# Designing a minibinder against a CarD-like protein

The target is the CarD-like/TRCF RNAP-interacting domain-containing protein from Ruminococcus.

Target sequence: MKYNIGEHVVYCSGEICLVDSIVKRSFDGINEIEYYKLIPISTNKSSYYIPCKNCKAKVRNLLTKEEIYELIDEMPNMSVQWCEDKNKRKILFHSVLRSDDYHKLIEMMHSIYVQRESQREKGKKLLAADERAMNDAERMIHQEFAFVLGISENKVEEFIEERLCK

Starting binder sequence: MKEKLRVEIESDEKGRIEAVIIVSNQDADKLEPVFEKVLRLWSSRSLEEKEEKKRRLREPGEAGSVEELLAILR

This is the structural model for those sequences.
């Protein structure tokens, strides 16, 4: 049993859920299977039922505060490359957004930021797909950091900036 | 007030359920009978039948009623 009732987890879409209960049901009338019943914190109109035994493909733990602090502290030292092929880059960004790897996610965000500034100096804009990838990454970070740190989502950037100035 | 219900099933290549997502305009605690029905209807279907049921349940839009959704699950 990986998660306890009352714990919060992240569903694979990036959605934070409450472990509401464990439901025991028989699929074949013989074998009883246990399912986590998950309820997204954003709504009480959805339920996710995940087999407890193979749940790692669908859910993960929240980051700890310490893990968030470490991620923030490493941000200035992260270096990234820009993939010039827009089709390969789209595939790469999609992979990063699904990876649950926040180091890669932040590196991606940094690469998009640098490219945005470079294009702005030339009077140009990022492709819409690149802006969407940035927005999706920002949403993921703001939701989880805010929840774990106990602050509002619109304060996450301020928190990061304040910590980096220490 | 019209009931609205959508069910998504994620399964592996052997048809074993990996997730059941139920979205409704009703409270989540009232959806366990839907989950139980999904399990019963899933239990004896071929892989082809399971993929067709999963596809029909995932199609967008309002189901119209619980009765319509349960008919699809039959």
């Amino acid at each position: 049993m990986k998660y306890n009732i009352g714990e919060h987890v992240v569903y694979c879409s990036g959605e934070i859920c409450l472990v509401d209960s464990i439901v025991k049901r028989s699929f074949d009338g013989i074998n009883e299977i246990e399912y986590y019943k998950l309820i997204p914190i954003s709504t009480n109109k959805s339920s996710y039922y995940i087999p407890c035994k193979n749940c790692k493909a669908k859910v993960r733990n929240l980051l700890t505060k310490e893990e968030i602090y470490e991620l923030i502290d490493e941000m200035p030292n992260m270096s990234v490359q820009w993939c010039e092929d827009k089709n390969k880059r789209k595939i790469l960004f999609h992979s990063v957004l699904r990876s649950d790897d926040y180091h890669k996610l932040i590196e991606m965000m940094h690469s998009i930021y640098v490219q945005r500034e470079s294009q702005r100096e030339k009077g140009k804009k990022l492709l819409a797909a690149d802006e969407r990838a940035m927005n999706d990454a920002e949403r993921m970070i703001h939701q989880e950091f805010a929840f774990v740190l106990g602050i509002s989502e619109n304060k996450v950037e301020e928190f990061i900036e304040e910590r980096l100035c220490k | 007030m019209k009931e609205k219900l959508r069910v998504e099933i994620e399964s592996d290549e052997k048809g074993r359920i990996e997730a059941v997502i139920i979205v409704s305009n009703q409270d989540a605690d009232k959806l366990e009978p839907v989950f139980e029905k999904v399990l019963r209807l899933w239990s004896s279907r071929s892989l082809e039948e399971k993929e067709e049921k999963k596809r029909r349940l995932r199609e967008p839009g309002e189901a119209g009623s619980v009765e319509e959704l349960l008919a699809i699950l039959r």

All structures and effects on binding described here are computed predictions rather than measurements.

## Design 1

Q: Would you keep or drop a binder carrying I22→H in its second strand and E32→W in its first helix?

A: Drop it; predicted binding suffers greatly. In the starting binder, I22 pairs its backbone with target S47 and rests against target Y49, while E32 lies against target V23. The variant cannot be placed reliably on the target. A polar ring at 22 or a bulky one at 32 could be responsible, but the two effects cannot be separated.

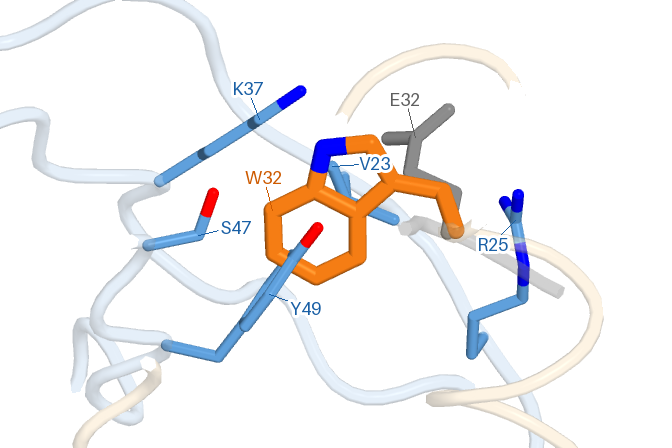
E32→W is laid onto the earlier pose near target V23, R25 and K37, with the old side chain gray, the new one orange and target residues blue. Throughout, dashed lines are the polar contacts of just the one model drawn; the text counts only contacts that most of the models share.

## Design 2

Q: Does combining I22→F with F35→G in the first helix leave binding unchanged?

A: Yes, it is predicted to be about the same, so the start remains the running best. Glycine gives up the contacts of binder F35 with target Y35 and Y49, and binder L39 loses its contacts too. However, F22 retains the backbone pairing and the contact with target Y49, and also reaches target F27, as do binder I17 and V20. These gains may offset the losses.

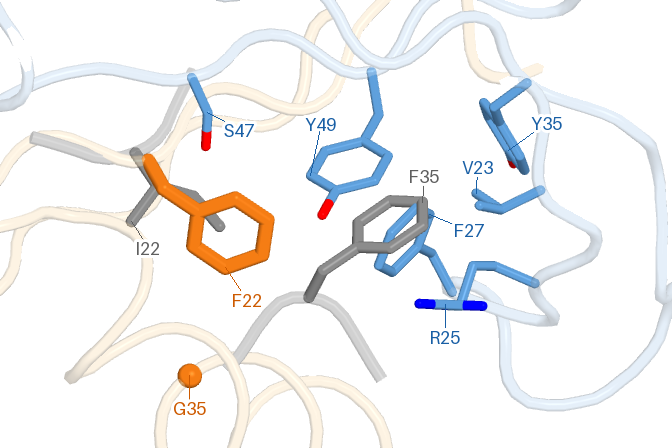
I22→F and F35→G are shown with target F27, Y35, S47 and Y49.

## Design 3

Q: Does F35→L weaken or strengthen the binder's association with the target?

A: It weakens the modelled association and is dropped. Phenylalanine spans target Y35 and Y49, whereas leucine reaches only Y49. Binder D27 also loses its salt bridge to target K45, and A28 its backbone bond to target N44, although L39 gains target F27. Leucine may be a poorer shape for the space between the tyrosines.

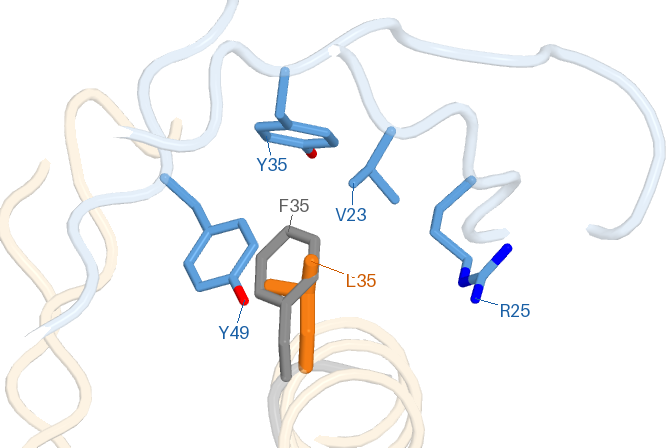
F35→L is shown with target V23, R25, Y35 and Y49.

## Design 4

Q: What is your estimate: does A19→P in the second strand improve, impair or maintain binding?

A: It likely impairs it, with a large predicted loss. Binder A19 only grazes target Y11, Y49, I50, P51 and K58, yet the proline variant has no dependable bound structure. Proline restricts the backbone and lacks an amide hydrogen, so it probably distorts the strand that pairs with the target.

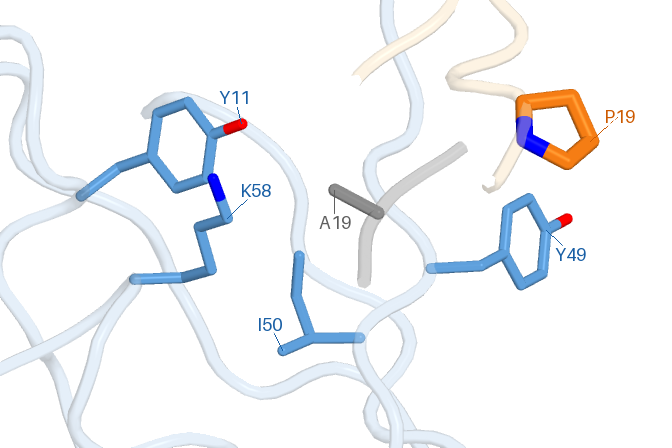
A19→P is laid onto the earlier pose beside target Y11, Y49, I50 and K58.

## Design 5

Q: Is binding better after V20→D, one position along that strand, or not?

A: It is not; it is predicted to be far worse. Binder V20 forms a backbone hydrogen bond with target Y49, and with aspartate no convincing complex emerges. Valine favors strands, while aspartate suits them poorly and carries a charge that is costly to shield from water. Either property could undermine the pairing.

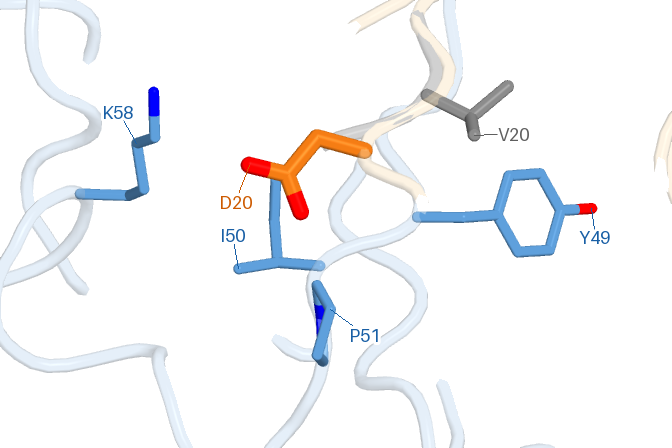
V20→D is shown with target Y49, I50, P51 and K58.

## Design 6

Q: Would you keep or drop A28→L together with S43→W, both in the first helix?

A: Drop them; computed binding suffers. Binder A28 fits against target I39 and uses its backbone to hydrogen-bond with target K37 and N44. Leucine lies against target K45 and S46 instead, while position 43 trades target F27 for D28. Despite new contacts from binder I17 and V20, F35 loses both target tyrosines. The added bulk may displace the helix, though neither change can be blamed alone.

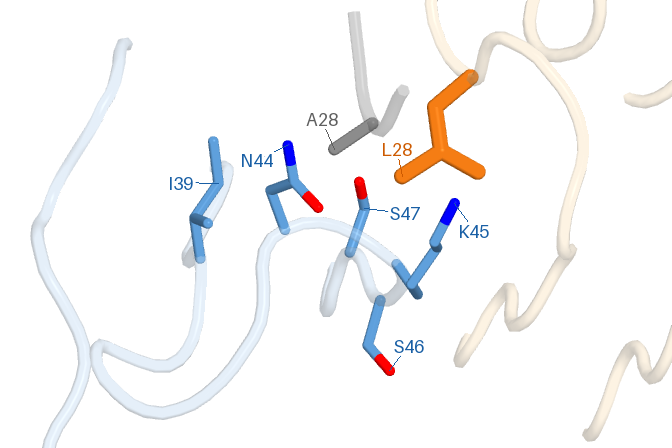
A28→L is shown with target I39, N44, K45 and S46.

## Design 7

Q: Does L31→I in the first helix leave binding unchanged?

A: No, predicted binding goes up, and this becomes the running best. Leucine lightly brushes target S47 and Y49, and isoleucine brushes only Y49. The salt bridge from binder D27 to target K45 and the backbone bond from A28 to target N44 both disappear. The contacts do not explain the gain.

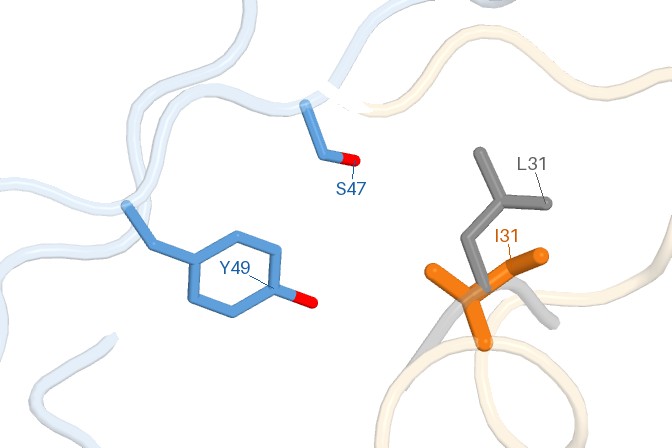
L31→I is shown with target S47 and Y49.

## Design 8

Q: With I31 in place, does V20→L weaken or strengthen the association?

A: It does neither in the prediction, so valine stays. Leucine preserves the backbone bond to target Y49 and adds packing against that residue. Binder E32 gains a salt bridge to target K37, and F35 reaches target V23, without a clear benefit. Set beside aspartate, this suggests that position 20 accepts hydrophobic side chains that preserve the pairing.

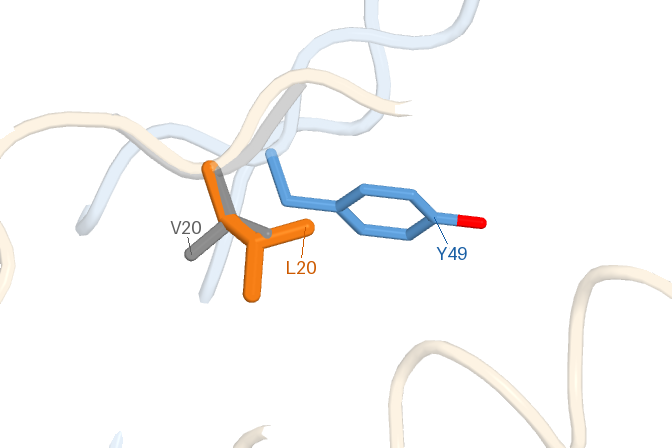
V20→L is shown beside target Y49.

## Design 9

Q: Would you expect E10→D in the first strand, with E18→T in the second, to improve, impair or maintain binding?

A: They are predicted to improve it, and both join I31 in the running best. Beforehand, both glutamates contact target K58. Now the shorter D10 keeps the salt bridge and also nestles against the lysine, while T18 only skims target I50, P51 and K58. One well-placed acid may be enough here, and threonine suits a strand, but neither change is tested alone.

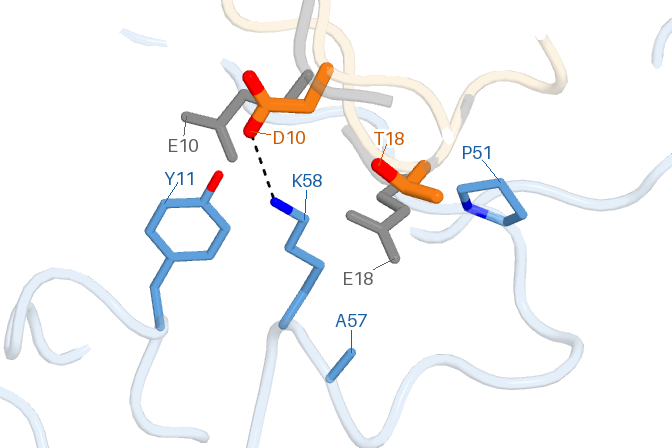
E10→D and E18→T are shown with target Y11, P51, A57 and K58.

## Design 10

Q: Is binding better after L39→F in the first helix, or not?

A: No, computed binding is far worse, and leucine stays. Binder L39 sits among target R25, F27 and Y35. Phenylalanine keeps the two aromatic partners but loses R25, and binder S43 parts from target F27. The larger, rigid ring probably fits this patch poorly, even though it is also hydrophobic.

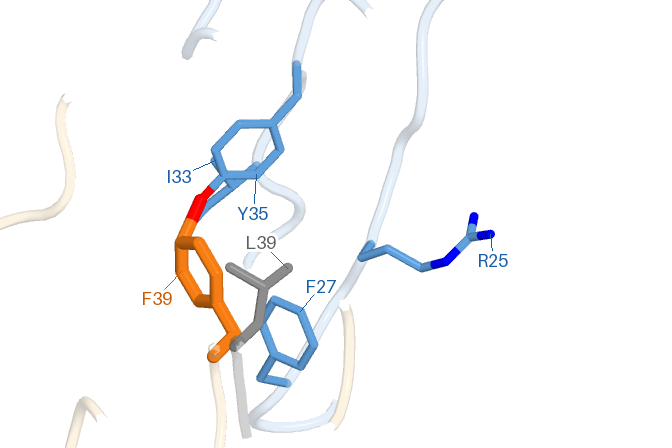
L39→F is shown with target R25, F27, I33 and Y35.

## Design 11

Q: Would you keep the I31→H variant or drop it?

A: Keep it; predicted binding improves, and H31 joins D10 and T18 in the running best. Isoleucine makes only glancing contact with target S47 and Y49, whereas histidine lies against target S46 and hydrogen-bonds to S47. Binder D27 regains its salt bridge to target K45, and A28 its contacts with target K37 and I39. A polar ring plausibly suits these serines because it offers hydrogen bonding that leucine and isoleucine side chains cannot.

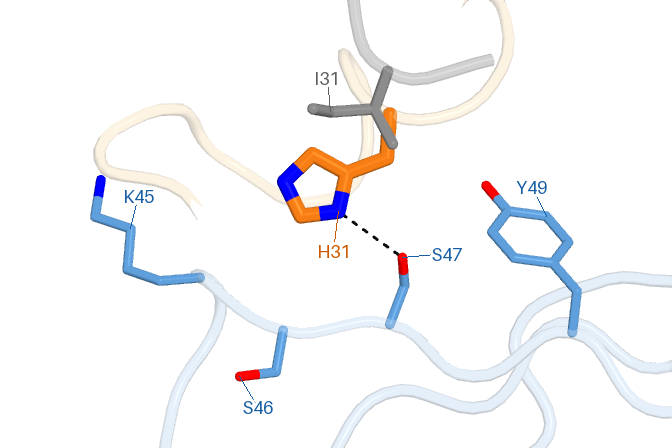
I31→H is shown with target K45, S46, S47 and Y49.

## Design 12

Q: Does I17→V, in a binder loop, leave binding unchanged?

A: Yes, modelled binding is essentially unchanged, and I17 stays. Both side chains only graze target P51, so removing one carbon probably matters little at this edge of the interface.

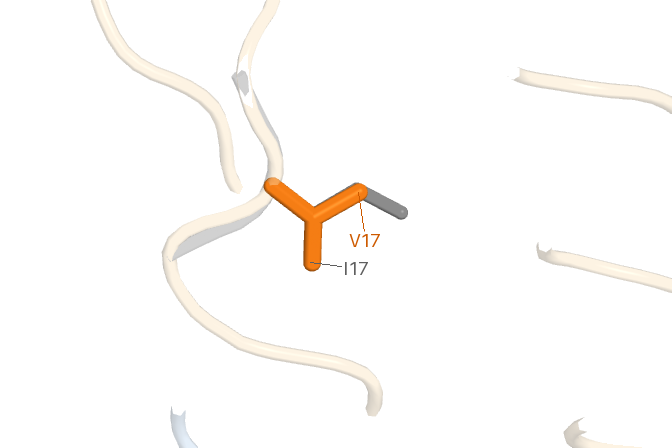
I17→V is shown with no target residue close enough to be drawn.

## Design 13

Q: Does S24→A in the second strand weaken or strengthen the association?

A: Neither, according to the prediction, so serine remains. Both residues form the same hydrogen bond with target K45. It runs from backbone to backbone, which probably explains why the serine hydroxyl is dispensable.

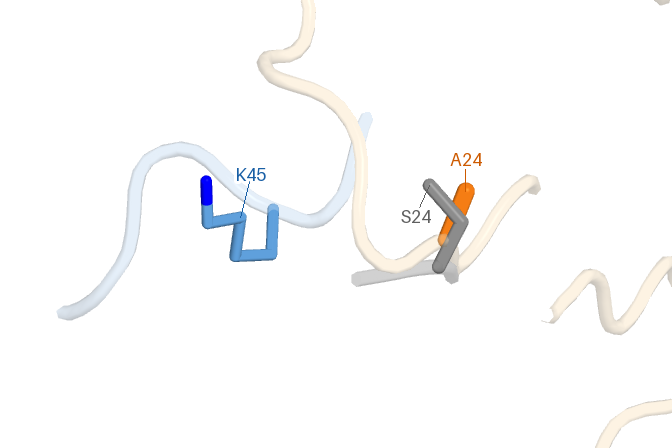
S24→A is shown beside target K45.

## Design 14

Q: What is your estimate for D10→V with the loop change Q26→R: is binding improved, impaired or maintained?

A: Predicted binding is roughly maintained, and the pair is not carried forward. Valine gives up the salt bridge and close packing with target K58, and binder A19 loses its packing there too. Position 26 hardly reaches target N44 and K45 with either side chain. The salt bridge may be dispensable, unless arginine compensates in a way the contacts do not show.

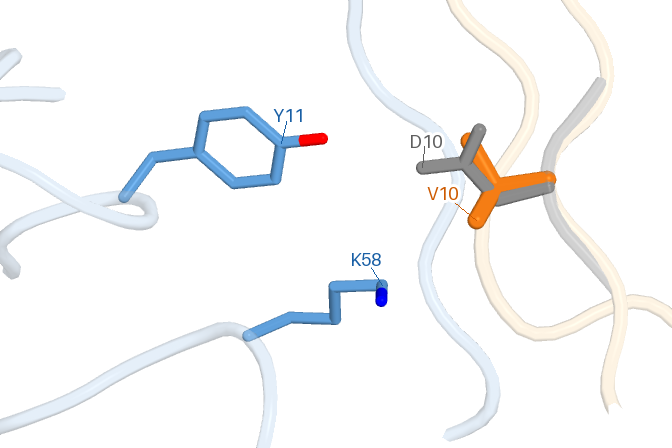
D10→V is shown with target Y11 and K58.

## Design 15

Q: Is binding better after F35→Y in the binder, or not?

A: No, it is predicted to be worse, and the change is dropped. In the running best, binder F35 touches target V23, Y35 and Y49. The new ring keeps both tyrosines but loses V23. Binder L39 also leaves target R25, while E36 and R40 meet target F27. The added hydroxyl may sit awkwardly in this largely nonpolar patch and nudge the helix.

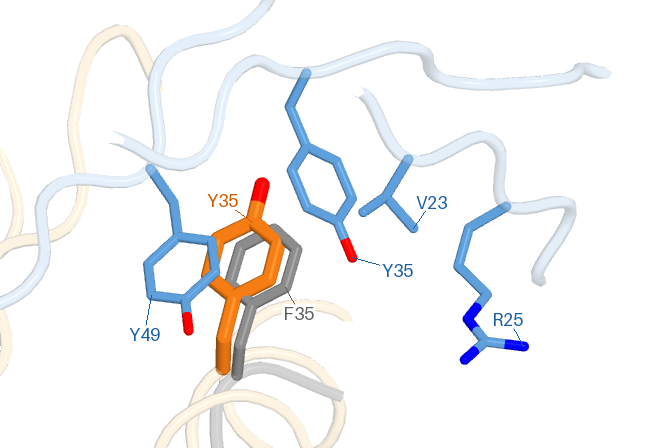
Binder F35→Y is shown with target V23, R25, Y35 and Y49.

## Design 16

Q: Would you keep the F35→I variant or drop it?

A: Either way; predicted binding hardly shifts, and the running best retains F35. Isoleucine contacts only target Y49, while binder R40 gains target F27. An aromatic ring therefore seems optional. Leucine also reaches only Y49 yet fares worse in design 3, so these contacts do not explain the difference; side-chain branching or the intervening changes may matter.

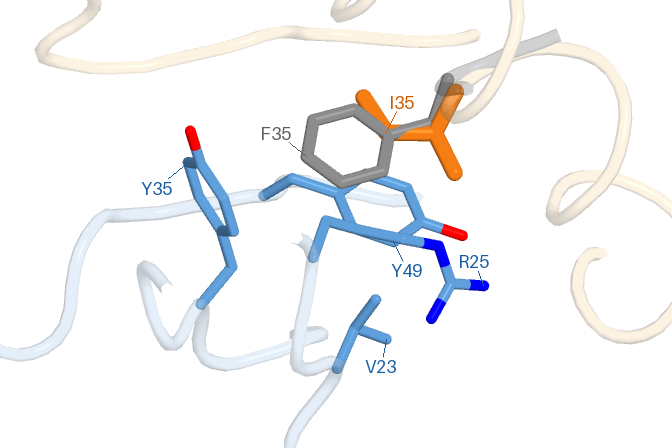
F35→I is shown with target V23, R25, Y35 and Y49.

## What this target wants from a binder

The overall best is design 11, which carries E10→D, E18→T and L31→H and is predicted to bind far better than the start.

Final binder sequence: MKEKLRVEIDSDEKGRITAVIIVSNQDADKHEPVFEKVLRLWSSRSLEEKEEKKRRLREPGEAGSVEELLAILR

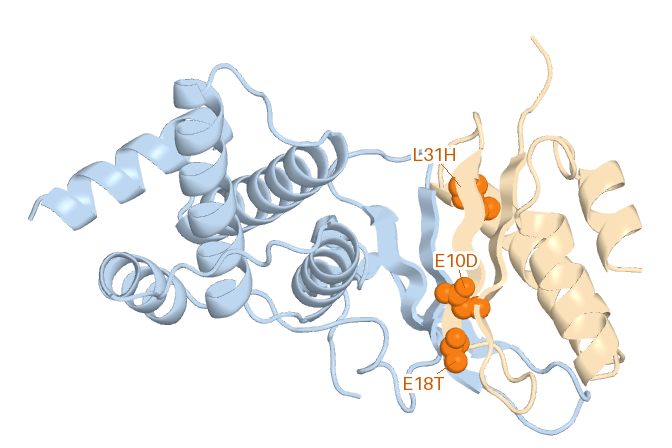
The final complex is shown with the target pale blue, the binder pale orange and the side chains that differ from the start as orange spheres.

The predictions favor a binder strand whose V20, I22 and S24 pair through their backbones with target Y49, S47 and K45, while I21 rests against target Y48. Valine or leucine serves at 20, and serine or alanine at 24. Near target K58, they favor D10 and T18 together over two glutamates, although the salt bridge may not be essential.

Along the binder helix, they favor histidine at 31, able to hydrogen-bond beside target S46 and S47. They also favor phenylalanine or isoleucine at 35 against target Y49, and leucine at 39 against target R25 and Y35. The best model keeps a small A28 against target I39 and a small S43 against target F27. Its acidic E32 and E36 pair with target R25, and E32 also with target K37.

The predictions argue against proline at binder position 19, aspartate at 20, leucine or tyrosine at 35, and phenylalanine at 39. They also disfavor H22 with W32, and L28 with W43, each tested only as a pair. Overall, they favor intact strand pairing and side chains matched to the shape and polarity of the surface they face.